# A nanobody interface on a Flavobacterium sorting domain

The surface covered by the binder consisted of strands and adjoining loops, with a mix of hydrophobic, polar and charged side chains. It belonged to the target, a Por secretion system C-terminal sorting domain-containing protein from Flavobacterium terrae. All structures and binding effects described here were computed, not measured.

Target sequence: MDTVTFSYNTLSTSQNQIAGLKLYPNPVKEVLHIESNNTSEKSIELFNVLGKSVYKGKTINNSVNLSNVNKGVYVVKITEEEKTVTRKIVIN

Starting nanobody sequence: EVKLVESGGGLVQPGGSLRLSCAASGSTSSAVLMGWYRQTPGKQRDLVADIFISGNPDYGDSVKGRFTISRDNTKNTVYLQMNSLKPEDTAVYYCYGLWLSEGEYWGQGTQVTVSS

A model of the two together, with the target as the first chain:
């Protein structure tokens, strides 16, 4: 139903950050879809595993185009309404 | 399974210093990213600092210049040196770690209180 059920289950990152967050596909080739229970615009920053920022942008139609990012494993930080979460993705 | 154990929190006067430690156990690999978030009642967890396995750090704006994050990859341990502490730094500090295969983990939190 709504956020109340999920918010009380645990003091975990998923309950205190971005409800319903989904990133797909993973692995991704060009377009990463980023959806959540909230339709707000999301800010996205990708870091290589050494911590260098290689992409920064905002979602358009719940997605970002990563076609100019080299293949590899990345840490992605996603911010929605001042909530920030960290995920791992693979670009191939 | 990875477990994160924090230590070093406590009560300190404004202008004082504390050093937080967080040791990871349960994995033979090092986390790609380790760090610290903090939370006050009624607010979301905010990034304080994190550090990649390479040693490349990042800091929240309110702590730049006062806090220093470091890590020892041979001990799977991350440290936060907190200097020039202010009452606004009062919070529960949570250790965070991200492993490529195991995913993300959080510690139980340690209370830091800055009060005269």
């Amino acid at each position: 139903m709504d956020t109340v059920t999920f918010s009380y289950n645990t003091l975990s990152t998923s309950q205190n950050q971005i409800a319903g967050l989904k990133l797909y596909p993973n692995p991704v080739k060009e377009v990463l879809h980023i959806e959540s229970n909230n339709t707000s615009e999301k800010s996205i920053e990708l870091f290589n595993v050494l911590g260098k920022s290689v992409y920064k942008g905002k979602t358009i139609n719940n997605s970002v185009n990563l076609s100019n990012v080299n293949k590899g494993v990345y840490v992605v930080k996603i911010t929605e309404e001042e909530k920030t979460v960290t995920r791992k993705i693979v670009i191939n | 399974e990875v477990k994160l154990v924090e230590s070093g929190g406590g009560l300190v006067q404004p202008g004082g210093s504390l050093r937080l430690s967080c040791a990871a156990s349960g994995s033979t690999s090092s986390a790609v990213l380790m760090g610290w978030y903090r939370q006050t009642p009624g607010k979301q967890r905010d990034l304080v600092a994190d550090i990649f396995i390479s040693g490349n750090p990042d800091y929240g704006d309110s702590v730049k210049g006062r806090f220093t994050i470091s890590r020892d990859n041979t001990k799977n341990t991350v440290y936060l040196q907190m200097n020039s502490l202010k009452p606004e730094d009062t919070a529960v500090y949570y250790c965070y770690g991200l492993w490529l295969s195991e995913g993300e983990y959080w510690g139980q939190g340690t209370q830091v209180t800055v009060s005269s």

Residues were numbered sequentially along each chain, without an antibody numbering scheme. Every edit was made in the binder, on the best design so far. The starting design could not be placed reliably on the target.

## The binder's CDR loops

The first candidate combined V32I in CDR1 with F52V and N56K in CDR2, and predicted binding deteriorated. Its placement was as uncertain as that of the start, so no contacts explained the decline.

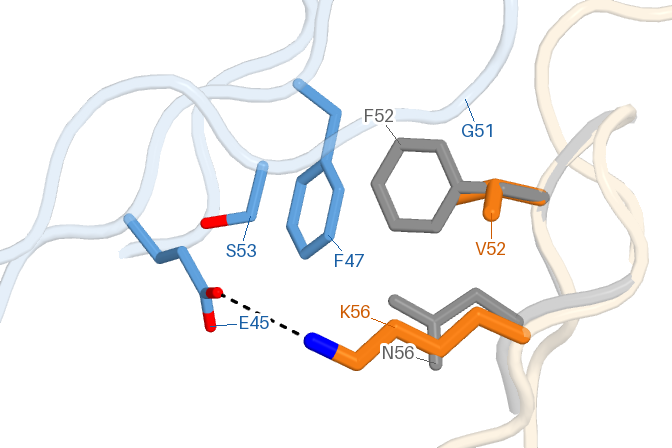
F52V and N56K with target E45, F47, G51 and S53; close-ups show old side chains in gray, new ones in orange and target residues in blue. Only one of the repeated predictions is pictured each time, with dashes for its possible hydrogen bonds; the description keeps to bonds found in a majority of the models.

The predicted affinity of the candidate with T28I in CDR1 and L100K in CDR3 came out behind the start. One edit added a hydrophobic side chain and the other replaced one with a charge, but no dependable binding geometry emerged.

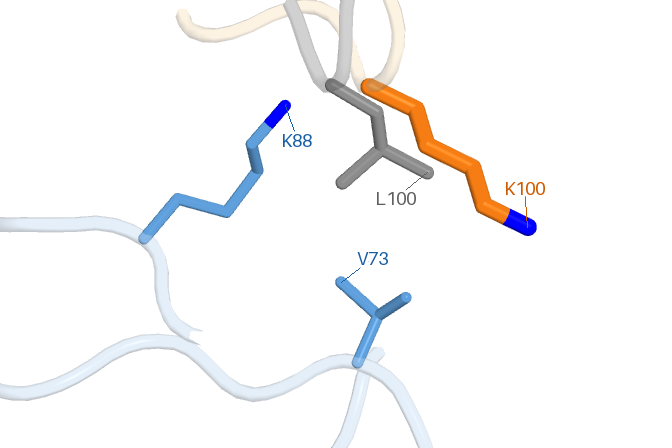
L100K with target V73 and K88.

Upon S54R in CDR2 and L98I in CDR3, the complex was predicted to form about as readily as before. The interface remained undefined, and the starting design was kept.

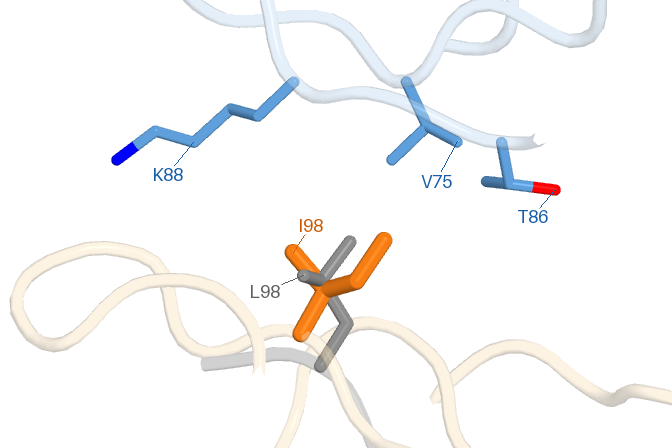
L98I with target V75, T86 and K88.

The candidate carrying V32I, N56K and L100I was computed to bind less well. With the binder's position still unresolved, the loss could not be traced to any contact.

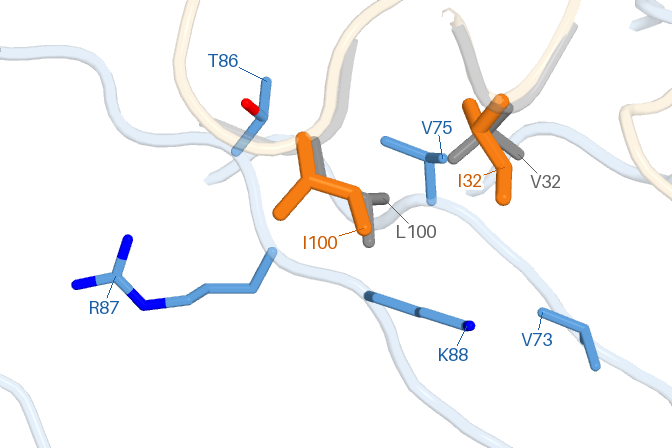
L100I and V32I with target V73, V75, T86, R87 and K88.

As far as predicted binding went, the CDR3 edits L98F, L100I and S101D were beneficial, and all were carried forward. A defined interface appeared. Binder F98 lay against target T86, R87 and K88, where its ring could plausibly cover the aliphatic parts of polar side chains. Binder I100 contacted target V49, V73 and K88 and formed a backbone hydrogen bond to K88, while binder D101 made no lasting contact. The gain belonged to the set, since none of these edits was tested alone.

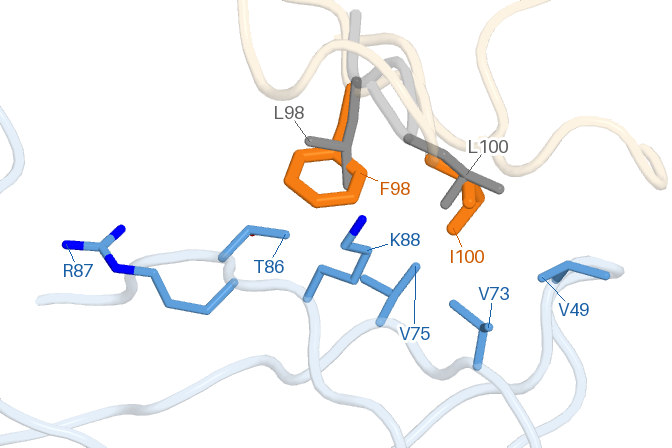
L100I and L98F with target V49, V73, V75, T86, R87 and K88.

## The patch around target F47, V49 and V75

V32A, L33R and Y96K together appeared highly detrimental to modelled binding, and the binder lost its defined placement. Binder V32 had rested on target V49, L33 had grazed target K77 and T86, and Y96 had brushed target T86. Alanine offered less hydrophobic surface, and the new positive charges may have been unwelcome near target K77.

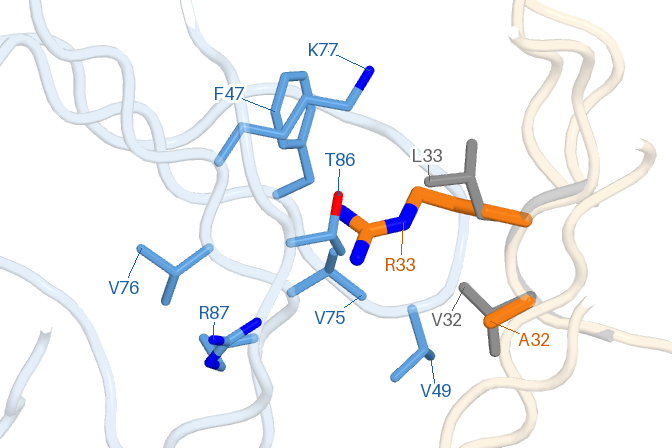
L33R and V32A with target F47, V49, V75, K77 and T86.

With F52V alone, predicted binding improved greatly, and the edit was retained. Binder F52 had contacted target F47, G51 and V75; valine kept F47 and G51, and the binder shifted. Binder V32 now reached target V75, L47 met target T84, and I53 met target L50. Hydrogen bonds from binder Q44 to target K83, and from binder S54 and N56 to the backbone of target L50 and G51, were lost. The smaller side chain probably allowed a better overall seating that outweighed those bonds.

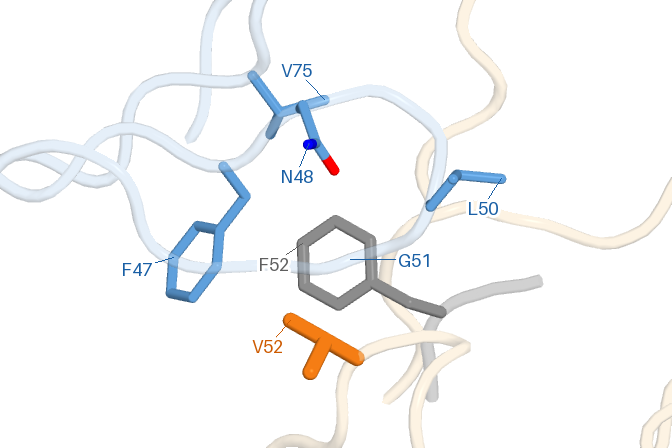
F52V with target F47, N48, L50, G51 and V75.

The computed affinity of the V32I and N56K candidate came out ahead, making it the best design so far. Binder I32 contacted target V49 and V75 as valine had, with slightly more hydrophobic bulk. Binder N56 had lacked a steady partner, whereas K56 formed a salt bridge with target E45, a plausible source of the gain although it was not isolated. Contacts from binder V52 to target G51 and from binder I53 to target L50 lapsed. These edits and F52V had fared worse in the first candidate, so their value seemed to depend on the revised CDR3.

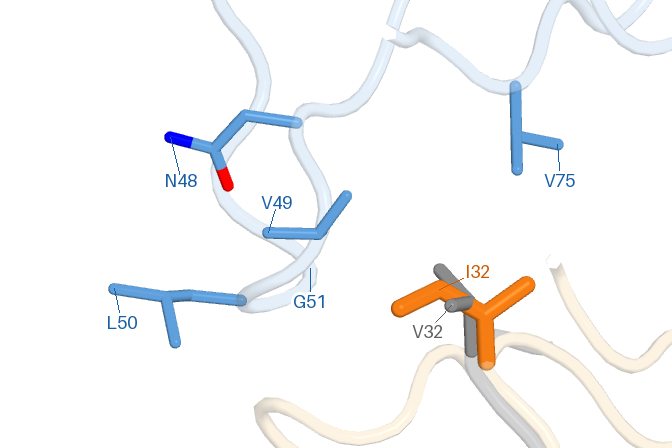
V32I with target N48, V49, L50, G51 and V75.

Upon the reversions I32V, V52F and F98L, the complex was predicted to form far less readily. Binder F52 spread across target F47, L50, G51 and V75, but V32 lost target V75, and L98 kept only target K88, giving up V75, T86 and R87. The binder shifted, breaking its D46 salt bridge to target K83, its Y37 hydrogen bond to the target T84 backbone and its L33 contact with target K77. New contacts from binder Y37, Q44 and S54 to target Q17, K83 and L50, respectively, evidently did not compensate.

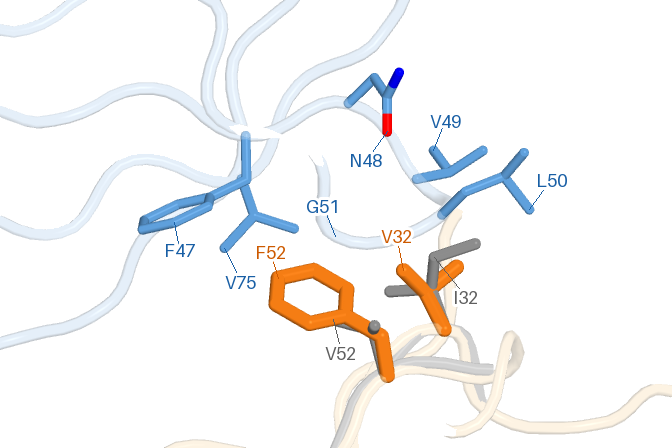
V52F and I32V with target F47, N48, V49, L50, G51 and V75.

## Target T86, K77 and their neighbours

The candidate pairing I32M with Y96F was computed to be much weaker and could not be reliably positioned. Binder I32 had sat on target V49 and V75, and Y96 on target T86. Flexible methionine may have fitted less well than branched isoleucine, or the tyrosine hydroxyl may have mattered; the pair did not distinguish these explanations.

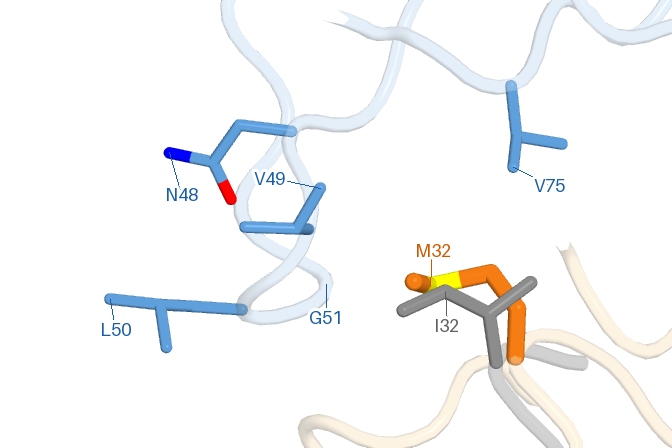
I32M with target N48, V49, L50, G51 and V75.

For predicted binding, Y96T alone was strongly detrimental. Binder Y96 had leaned on target T86, but the shorter threonine found no stable contact. Binder L33 took up contact with T86, and at target K83 a hydrogen bond from binder Q44 replaced the salt bridge from binder D46. Tyrosine's reach therefore seemed to support the surrounding interface as well.

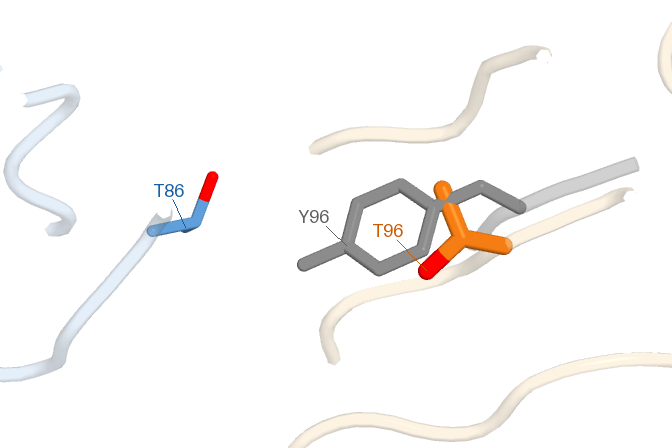
Y96T with target T86.

D50Y, Y96I and Y105R appeared very damaging to modelled binding, leaving the complex ill defined. The edits removed the acid of binder D50, which had formed a salt bridge with target K77, and the ring that had covered target T86. Binder Y105 had no steady contact to lose, making it the less likely cause.

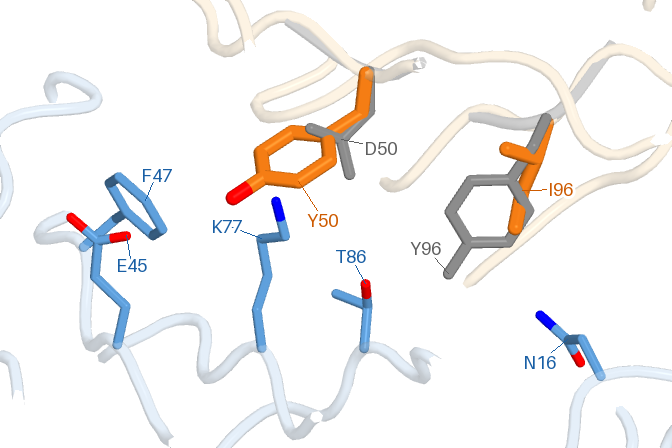
D50Y and Y96I with target N16, E45, F47, K77 and T86.

With L33F, D50R and Y105S, predicted binding deteriorated sharply, and no clear placement survived. Binder L33 and D50 had both engaged target K77, the former by nonpolar contact and the latter by charge. Arginine would be expected to repel that lysine, and phenylalanine may have crowded it.

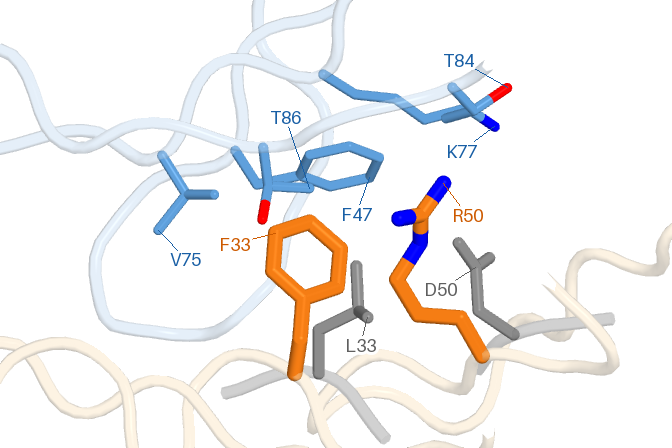
L33F and D50R with target F47, V75, K77, T84 and T86.

## The hydrophobic contacts and their charged border

The predicted affinity of the I32V, V52F and K56L candidate came out far behind the best design so far, with its orientation unresolved. The edits shrank the side chain on target V49 and V75, restored the bulky ring beside target F47 and removed the charge paired with target E45. In effect, they undid the changes that had followed the CDR3 revision.

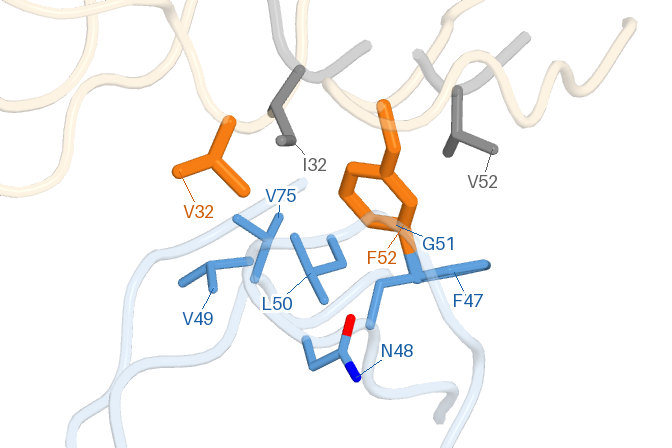
I32V and V52F with target F47, N48, V49, L50, G51 and V75.

Upon L33Y and D50Y, the modelled complex formed much less readily and lost its settled geometry. Both original binder residues had contacted target K77. Their bulky, neutral replacements could not supply a salt bridge and may not have fitted around the lysine.

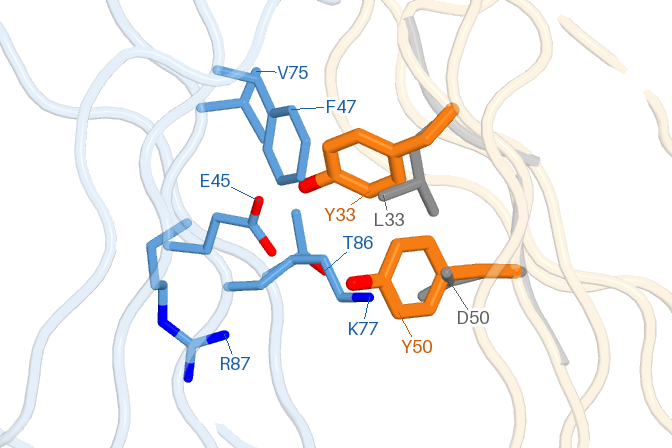
L33Y and D50Y with target E45, F47, V75, K77, T86 and R87.

The single-edit V52Y candidate was computed to be far worse and had no trustworthy placement. Binder V52 had rested against target F47. Together with the earlier gain from F52V, this suggested that an aromatic ring was too large for the preferred seating.

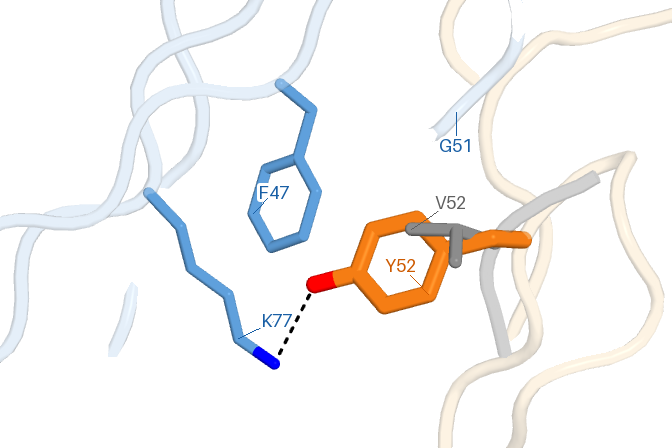
V52Y with target F47, G51 and K77.

In terms of predicted binding, F98L with I100L was severely detrimental, and the interface became indeterminate. Binder F98 had spanned target V75, T86, R87 and K88, while I100 had engaged target V49, V73 and K88. Leucines preserved hydrophobicity, so shape probably mattered here. Binder D101 was still present and was not sufficient without this pair.

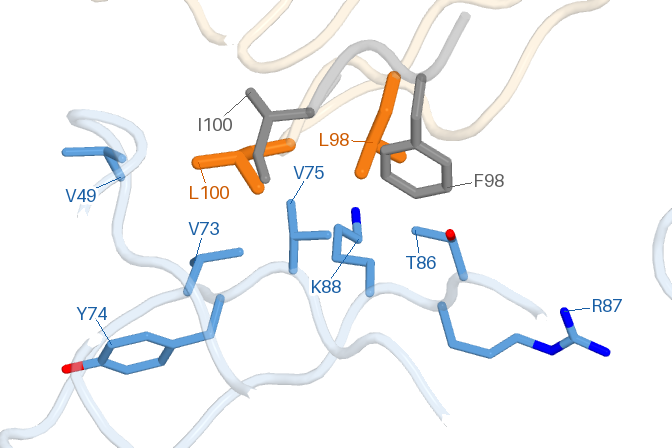
I100L and F98L with target V49, V73, V75, T86, R87 and K88.

D50E with V52A appeared markedly harmful to computed binding, and the binder could no longer be located with confidence. Glutamate kept the charge but may have been too long to pair with target K77 as aspartate had. Alanine may equally have been too short to reach target F47.

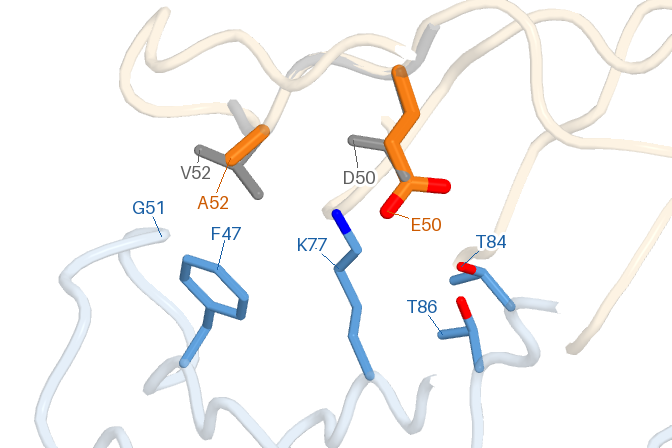
D50E and V52A with target F47, G51, K77, T84 and T86.

With D50Q, Y96H and E104Y, predicted binding fell steeply, and the arrangement of the complex was uncertain. Glutamine removed the charge facing target K77, and histidine put a smaller, more polar ring where tyrosine had met target T86. Binder E104 had only skimmed target T10 and T86, so its share was unclear.

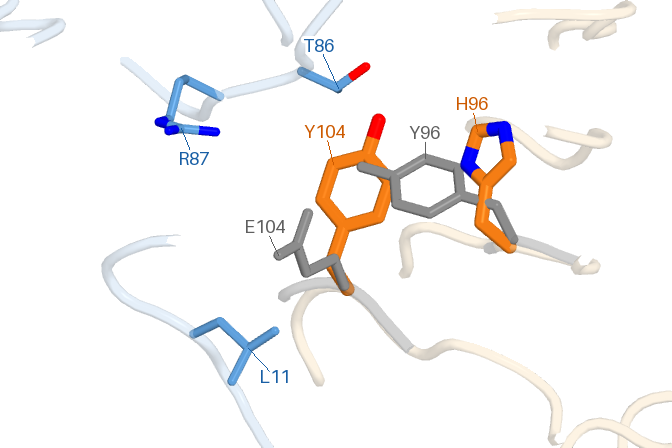
E104Y and Y96H with target L11, T86 and R87.

## The interface as a whole

The best design overall carried V32I, F52V, N56K, L98F, L100I and S101D. It was predicted to bind far better than the start, through a confidently modelled interface.

Final nanobody sequence: EVKLVESGGGLVQPGGSLRLSCAASGSTSSAILMGWYRQTPGKQRDLVADIVISGKPDYGDSVKGRFTISRDNTKNTVYLQMNSLKPEDTAVYYCYGFWIDEGEYWGQGTQVTVSS

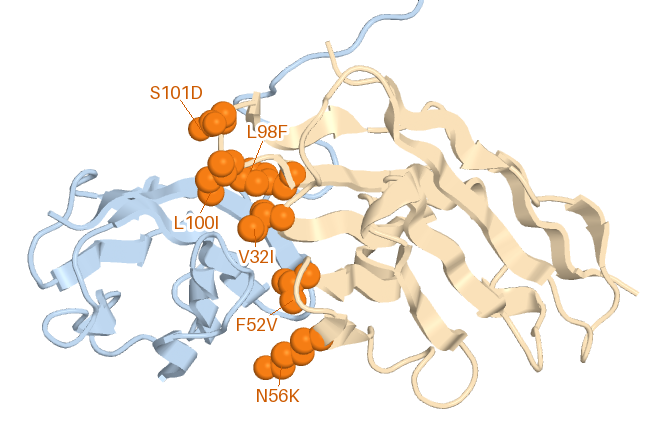
The whole final complex, with the target pale blue, the binder pale orange and side chains that differ from the start as orange spheres.

The predictions favored closely fitted hydrophobic side chains on this target. Binder F98 and I100 covered target V49, V73, V75 and T86 to K88, with a backbone hydrogen bond to K88. Binder I32 joined them on V49 and V75, compact V52 suited target F47, and Y96 reached target T86.

Around these contacts, the models favored complementary charges: binder D50 and D58 at target K77, alongside nonpolar L33; binder K56 at target E45; and binder D46 at target K83. Hydrogen bonds from binder Y37 and S54 to the backbone of target T84 and G51 added support, although binder D61 remained near the like charge of target E82.

The clearest changes to avoid were an aromatic ring at binder position 52 and shortening Y96 to threonine. Combined edits also argued, less specifically, against replacing binder D50, placing bulk or positive charge at position 33, or returning positions 98 and 100 to leucine.